Side-chain replacements in a nanobody against homoserine dehydrogenase

The target is the NAD binding domain of a bacterial homoserine dehydrogenase.

Target sequence: MESVRVALLGAGRTGHAFLREMLGYDYIEVIGVCDLEEDAPGLEMARKNGLMTTLDPMELLSLGEQIDILVDLSGDLSQKRQIKDYFERIDNTHTIIMHDLVARLCISLATRQNCLLPTIHPADTGIGV

Starting nanobody, numbered sequentially rather than by an antibody scheme: EVQLVESGGGVVQPGGSLRLSCAASGFTFSDYAMYWYRQAAGIERELIASIFTTGFTNYVDSVKGRFTISRDNSENTMYLQMNSLRAEDTGLYYCAAREFGRRGSPNGNGPLYWGQGTLVTVSS

Modelled complex:
């Protein structure tokens, strides 16, 4: 049966929810998870599940064509440019980059939200502060 | 049949070094992510180091910079080089393996296979 290899860039609140849903399906193989925040909840979950984790997006991208879909929840325009530049440099025409709007739509629908989940985990808004 | 056999444990003084080995058989070694877990007395087994099929490594903060995980796919063996050992590093060290990208597991990565453990004691 067909399966898909997914790398997750962005593991804050939205990325954590996305990872949680993906781990529930046998046809989804999560091959790496990245966030710049070492205590991001999605990284904590990934570590507990023995998944590859990194704080460096370039380490995640180095998986190359093993990635079928890169879920990009970063929202950072300079990082999006770096991703495109890197894949062009290694001639990777296989990996599909899922834009953060598409990822947010997918997970918001999957979790039956009344609004889109945010791209960036709003650390400044606090979690029950 | 999957088998993981640890070796290299022993007694060492603080600041000393040990090298653990995990010999693997019964599976295609290069398709598996390999792990070292540590269990101190009265504490749950904790993941301390991982090495993936791509060669990437992950470490918990308490061992980063002191421990180095490596693998030799031609010898079906994983290693843990432990330097600058401390009393809190005392415990049973387990080798573990999981098929990377294996279908049919409820969390995507297949069952985790375990070795029997090798004891490391750090004392003066």
């Amino acid at each position: 049966m067909e399966s898909v290899r997914v790398a997750l860039l962005g593991a804050g609140r939205t990325g954590h929810a996305f990872l949680r849903e993906m781990l529930g399906y046998d046809y989804i193989e999560v091959i790496g998870v990245c966030d710049l925040e070492e205590d991001a909840p999605g990284l904590e979950m990934a570590r507990k599940n023995g998944l590859m984790t990194t704080l460096d997006p370039m380490e995640l991208l180095s998986l190359g064509e093993q990635i079928d879909i890169l879920v990009d929840l970063s929202g950072d325009l300079s990082q999006k440019r770096q991703i495109k530049d890197y894949f062009e440099r290694i001639d990777n025409t296989h990996t599909i980059i899922m834009h953060d709007l598409v990822a947010r739509l997918c997970i918001s629908l999957a979790t039956r939200q009344n609004c889109l989940l945010p791209t960036i985990h709003p650390a400044d808004t606090g979690i029950g502060v | 049949e999957v088998q993981l056999v640890e070796s290299g444990g022993g007694v060492v003084q603080p600041g000393g070094s040990l090298r653990l080995s995990c010999a693997a058989s019964g599976f295609t070694f290069s398709d598996y992510a390999m792990y070292w877990y540590r269990q101190a007395a009265g504490i749950e087994r904790e993941l301390i180091a991982s090495i993936f099929t791509t060669g990437f490594t992950n470490y918990v903060d308490s061992v980063k910079g002191r421990f180095t995980i490596s693998r030799d796919n031609s010898e079906n063996t994983m290693y843990l080089q432990m330097n600058s050992l401390r009393a809190e590093d005392t415990g049973l060290y387990y080798c573990a393996a999981r098929e990377f990208g294996r279908r049919g597991s409820p969390n995507g990565n297949g069952p985790l296979y375990w070795g029997q453990g090798t004891l490391v004691t750090v004392s003066s």

All structures and binding outcomes here are computer predictions, not measurements.

1. F52→W + S105→Y. In the starting nanobody, our first baseline, F52 in CDR2 rests against target G50, L51 and M52, while S105 in CDR3 grazes target D26. The pair is predicted to weaken binding. The variant cannot be placed reliably on the target, so its contacts are unknown. Both side chains grow, and either could crowd the interface.

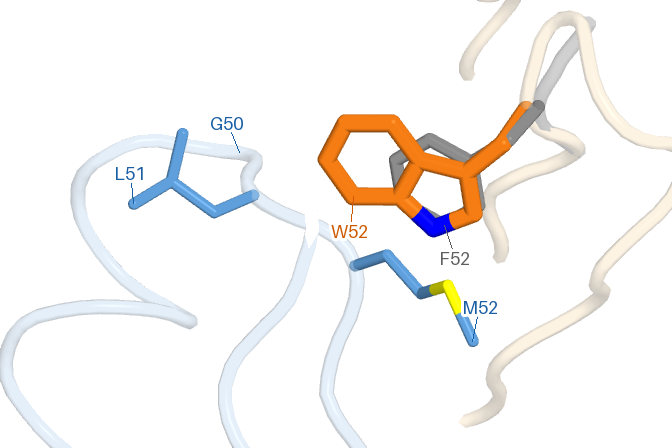
F52→W overlaid on the baseline pose near target G50, L51 and M52, with the old side chain gray, the new one orange and target residues blue. Only one of the repeated predictions is pictured each time, with dashes for its possible hydrogen bonds; only those that persist from model to model count as bonds in the text.

2. Y35→F + T54→R. Y35 in CDR1 lies against target G50 and hydrogen bonds to its backbone, and T54 in CDR2 just reaches target L63 and Q66. This variant is a poorer predicted binder, with no dependable pose. Phenylalanine lacks the hydroxyl needed for that hydrogen bond, a plausible cost, though the long arginine could also be responsible.

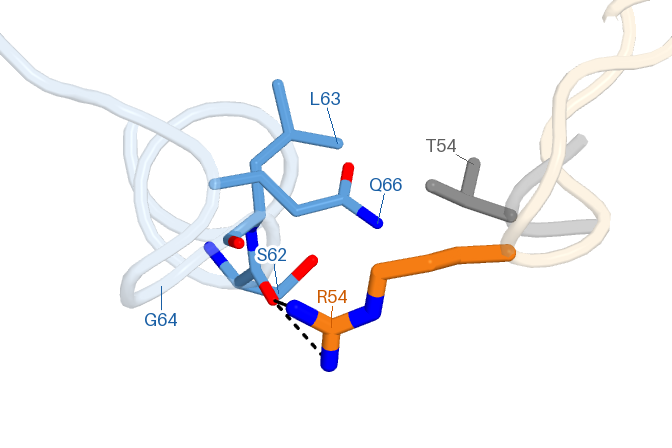
T54→R beside target S62, L63, G64 and Q66.

3. F56→I + N107→G. F56 in CDR2 contacts target M52 and E59, and N107 in CDR3 brushes target L23, D26 and N49. Predicted binding is much stronger, and both replacements enter the baseline. I56 keeps the same partners, while G107 only skims target D26. Elsewhere, binder F100 gains packing against target M52 and L63, binder N109 meets target L23, and binder D61 is no longer near the like-charged target E38. A smaller hydrophobe and a more flexible loop may let CDR3 settle closer, but their contributions cannot be separated.

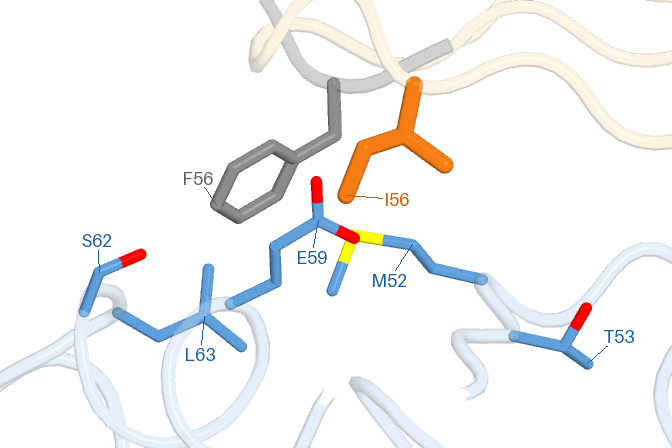
F56→I among target M52, T53, E59, S62 and L63.

4. Y59→D + F100→V. Y59 in CDR2 has only a glancing contact with target R47, whereas F100 in CDR3 sits against target I31, M52 and L63. The combination is predicted to be strongly deleterious. D59 has no lasting partner, V100 merely grazes target E29, and binder N109 loses its packing with target L51. Valine is probably too short to cover the hydrophobic patch, although the aspartate may add to the loss.

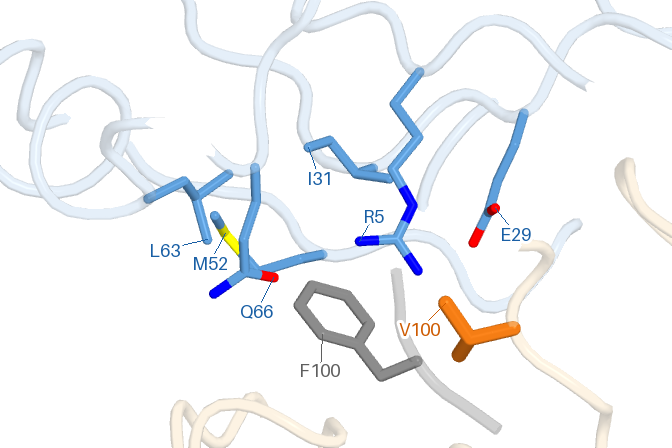
F100→V with target E29, I31, M52 and L63.

5. N58→S + P106→R. N58 in CDR2 leans on target R47 and hydrogen bonds to the backbone and side chain of target T53. P106 in CDR3 has no consistent contact. The variant is predicted to bind more tightly and becomes the baseline. S58 only brushes target R47 and T53, and R106 just reaches target S3. Binder N109 also loses its packing with target L23 and L51 and a hydrogen bond to the target V30 backbone. These changes, mostly losses, do not explain the gain.

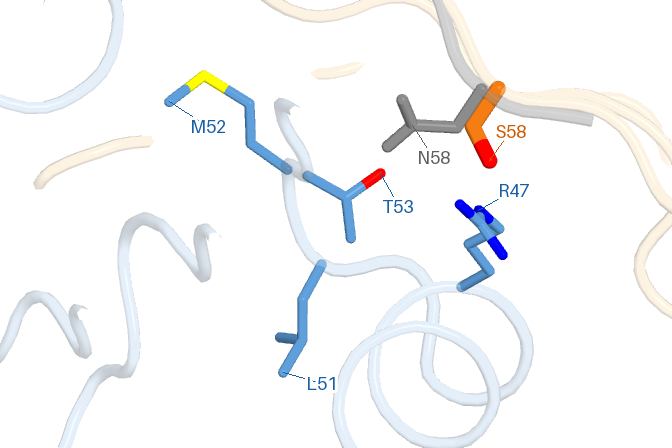
N58→S near target R47, L51, M52 and T53.

6. S58→W + S105→L. Both binder serines make light contacts, S58 with target R47 and T53, and S105 with target M1. Predicted binding is much weaker. W58 lies against target R47, and L105 skims target S3 and D26. Binder R98 and G104 gain hydrogen bonds to target N49 and S3, respectively, and binder R102 packs against target E29. The added contacts leave the loss unexplained, a reminder that a busier interface need not be a better one.

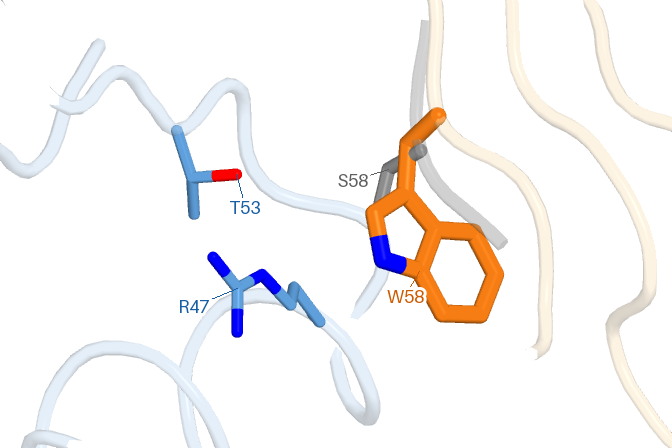
S58→W next to target R47 and T53.

7. G108→R + N109→F. In CDR3, G108 lies loosely along target S3 and D26 through E29. N109 makes a backbone-to-backbone hydrogen bond with target D26 and also bonds to the target I28 backbone. These replacements are predicted to weaken binding greatly, and no trustworthy pose emerges. Bulky side chains may not fit where the loop runs so near the target's main chain.

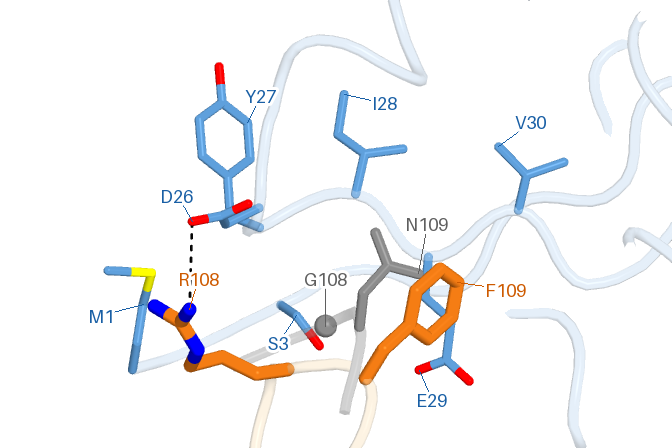
G108→R + N109→F alongside target S3 and D26 through V30.

8. F52→L + G108→S. Binder F52 covers target G50, L51 and M52, and binder G108 skirts target S3 and D26 through E29. The result is a far poorer predicted binder whose placement is uncertain. Leucine may be an inadequate substitute for a flat ring lying over a glycine, or serine may restrict the CDR3 turn.

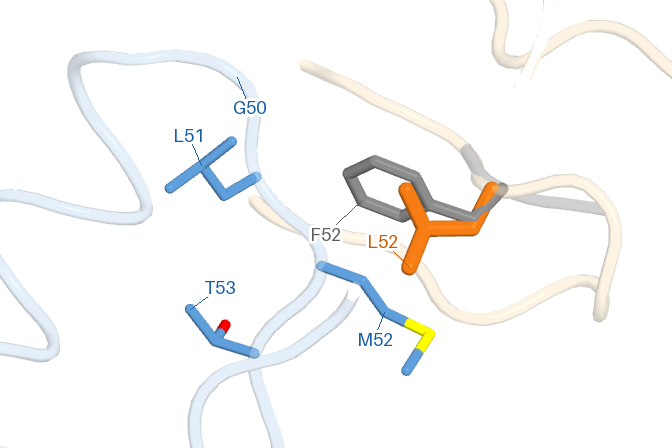
F52→L overlaid on the baseline pose, with target G50 through T53.

9. I56→V + N109→L. Binder I56 contacts target M52 and E59, while binder N109 bonds to the main chain of target D26 and I28. The variant is predicted to bind much more weakly, and its contacts cannot be assigned. Valine offers less hydrophobic surface and leucine has no side-chain amide for hydrogen bonding, so either could matter.

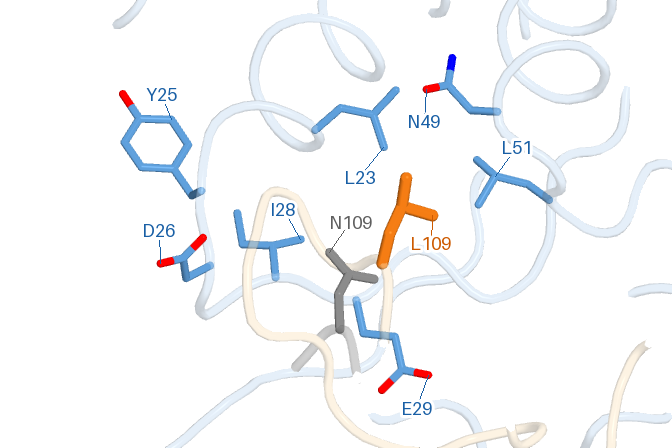
N109→L among target L23, D26, I28, N49 and L51.

10. Y59→E + G101→S. Binder Y59 has no stable partner in this baseline, and G101 in CDR3 hydrogen bonds through its backbone to target E29. The pair is predicted to be highly deleterious. Without a reliable pose the cause is unclear: serine might shift the loop backbone, or glutamate might disturb the nanobody around CDR2.

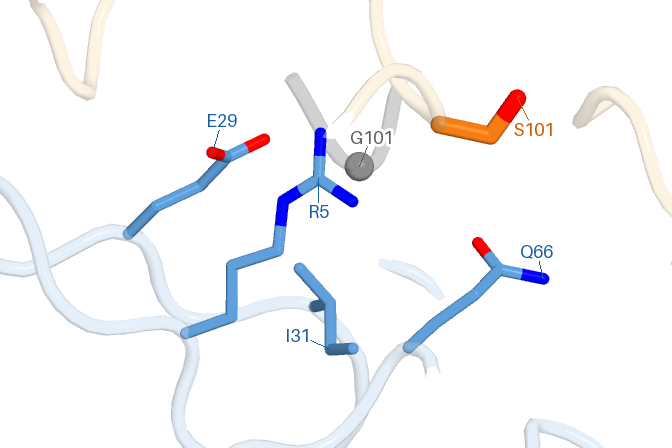
G101→S near target R5, E29, I31 and Q66.

11. S105→M + R106→N. These CDR3 neighbours lightly touch target M1 and S3, respectively. Predicted binding is far weaker. Neither new residue holds a contact. Binder R102 loses its backbone hydrogen bond to target E29, while binder G101 gains one to target R5 and binder R103 forms a salt bridge with target D68. The rearrangement suggests that even peripheral residues influence how the loop sits.

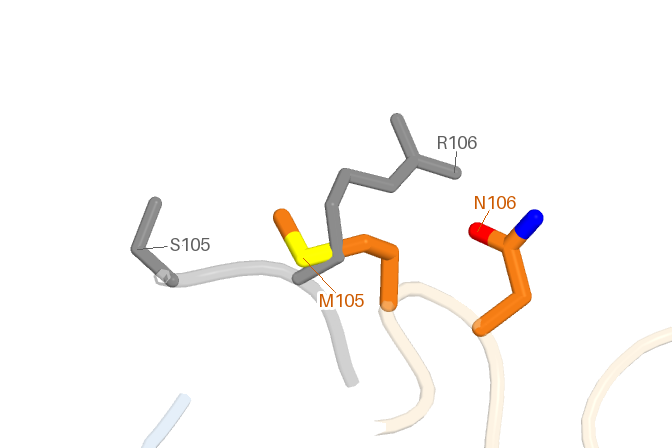
S105→M + R106→N, with the baseline binder overlaid on the variant's pose.

12. G101→D + N109→D. The binder's G101 backbone bonds to target E29, and its N109 to target D26 and I28. Together the aspartates are predicted to weaken binding sharply. No convincing complex results, but charge repulsion is a reasonable guess, since both carboxylates would lie near an already acidic stretch of the target.

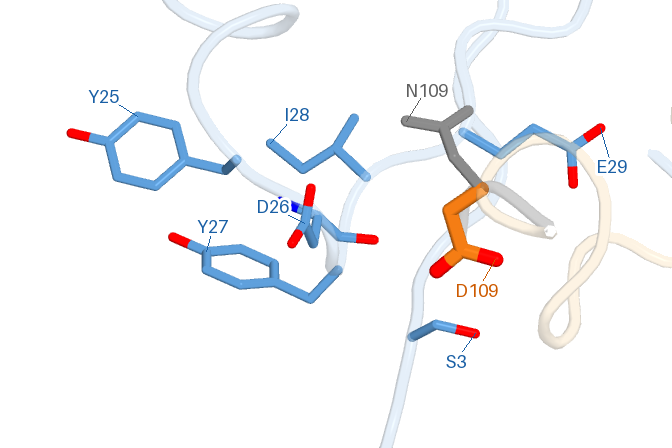
N109→D overlaid on the baseline pose, beside target S3 and Y25 through E29.

13. G101→K + R102→H. Both binder residues use their backbones to hydrogen bond with target E29. This is a much poorer predicted binder, with an unresolved binding mode. Lysine near a glutamate looks attractive, but target R5 is also close, and either replacement could upset the backbone geometry those bonds need.

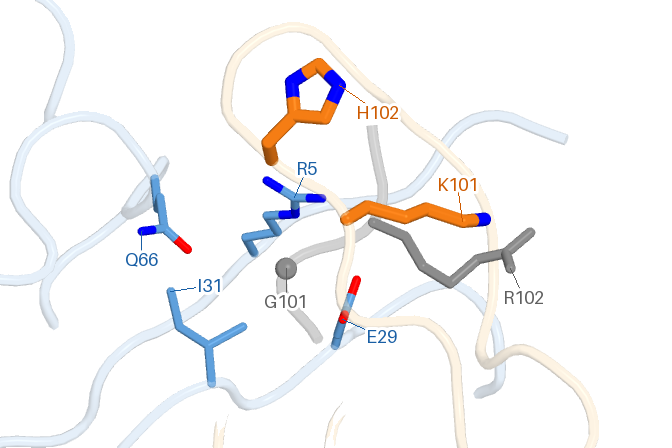
G101→K + R102→H with target R5, E29, I31 and Q66.

14. Y59→W + R103→T. Binder Y59 makes no persistent contact, and R103 in CDR3 sits near the similarly positive target R5. The variant is predicted to bind far more weakly. W59 grazes target R47, and T103 grazes target R5. The backbone bond from binder R102 moves from target E29 to R5, and binder F100 comes off target I31. Any relief of charge repulsion seems outweighed by this shift in CDR3.

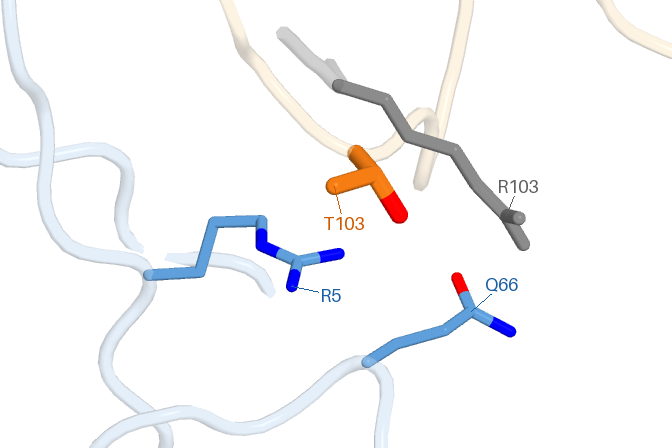
R103→T beside target R5 and Q66.

15. G101→A + G108→E. Binder G101 bonds to target E29, while binder G108 passes lightly over target S3 and D26 through E29. Replacing both glycines is predicted to be severely deleterious, and the pose is too uncertain to read. The loop may lose conformations it needs, and E108 would bring negative charge toward target D26 and E29.

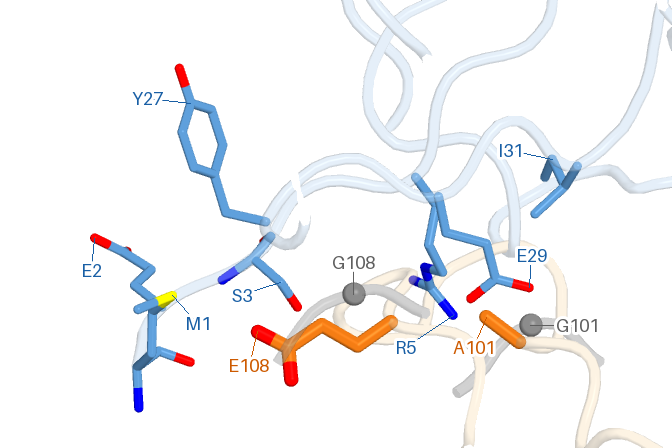
G101→A + G108→E overlaid on the baseline pose, near target S3, R5, Y27, E29 and I31.

16. F52→Y + I56→F. Binder F52 lies over target G50, L51 and M52, with binder I56 against target M52 and E59. Predicted binding is much weaker, and the nanobody finds no well-defined position. The tyrosine hydroxyl may be hard to bury here. Restoring F56 may also undo part of the gain in variant 3, though neither effect is isolated.

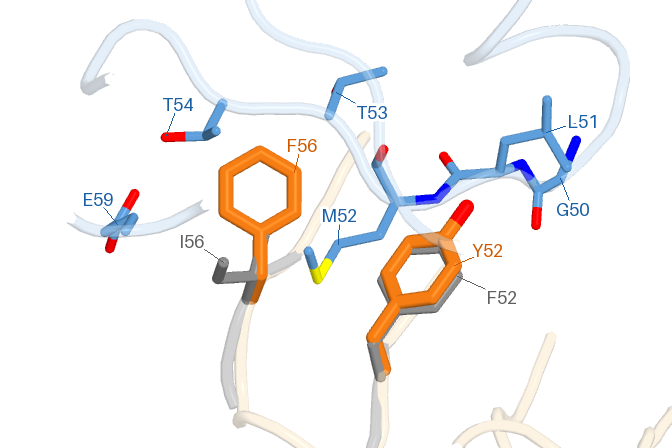
F52→Y + I56→F overlaid on the baseline pose, with target G50 through T54 and E59.

17. F100→Y + G101→L. Binder F100 nestles against target I31, M52 and L63, and binder G101 makes its backbone bond to target E29. The pair is predicted to be roughly neutral, so the baseline stays. Y100 hydrogen bonds to the target I31 backbone, while L101 packs against target R5, I31 and Q66. Binder S58 gains packing with target R47, but binder F52, T54 and R102 lose contacts with target G50, M52 and E29, respectively. Like charges also approach: binder D61 with target E44, and binder K64 with target R47. Gains and losses appear to cancel, so glycine at 101 is dispensable in at least this pairing.

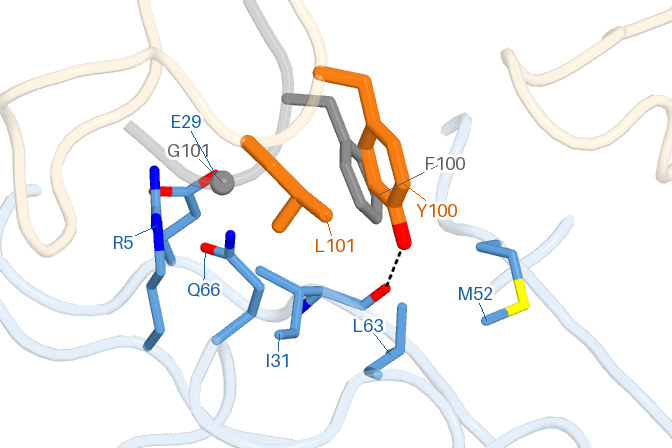
F100→Y + G101→L among target R5, E29, I31, M52, L63 and Q66.

The best design overall is variant 5, carrying F56→I + N58→S + P106→R + N107→G. It is a far better predicted binder than the start, and its interface is modelled with moderate confidence.

Final sequence: EVQLVESGGGVVQPGGSLRLSCAASGFTFSDYAMYWYRQAAGIERELIASIFTTGITSYVDSVKGRFTISRDNSENTMYLQMNSLRAEDTGLYYCAAREFGRRGSRGGNGPLYWGQGTLVTVSS

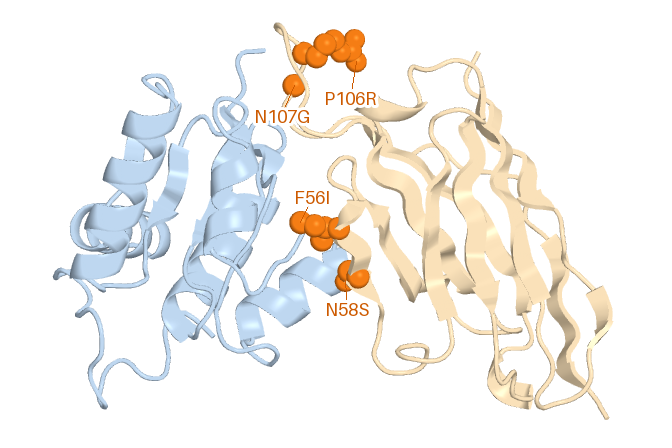
The final complex, with the target pale blue, the binder pale orange and side chains that differ from the start as orange spheres.

The predictions favor a binder that covers the hydrophobic surface around target M52. That means phenylalanine at binder position 52 over target G50 through M52, isoleucine at 56, and an aromatic ring at 100, where phenylalanine reaches target I31, M52 and L63. Around this core, binder Y35 hydrogen bonds to the target G50 backbone, binder T54 adds packing against target M52, and framework K64 forms a salt bridge with target E38.

They also favor a CDR3 that hydrogen bonds along target D26 through E29, using the backbones of binder residues 101 and 102 and asparagine at 109. The preferred binder has glycines at 107 and 108, and serine at 58 together with arginine at 106.

They disfavor a short side chain at binder position 100, acidic residues facing target D26 and E29, and added bulk at binder 105 or 108. Glycine is the safer choice at 101, where only leucine paired with Y100 is tolerated among the replacements tried. Because every variant changes two residues, these preferences are firmer for the combinations than for any single position.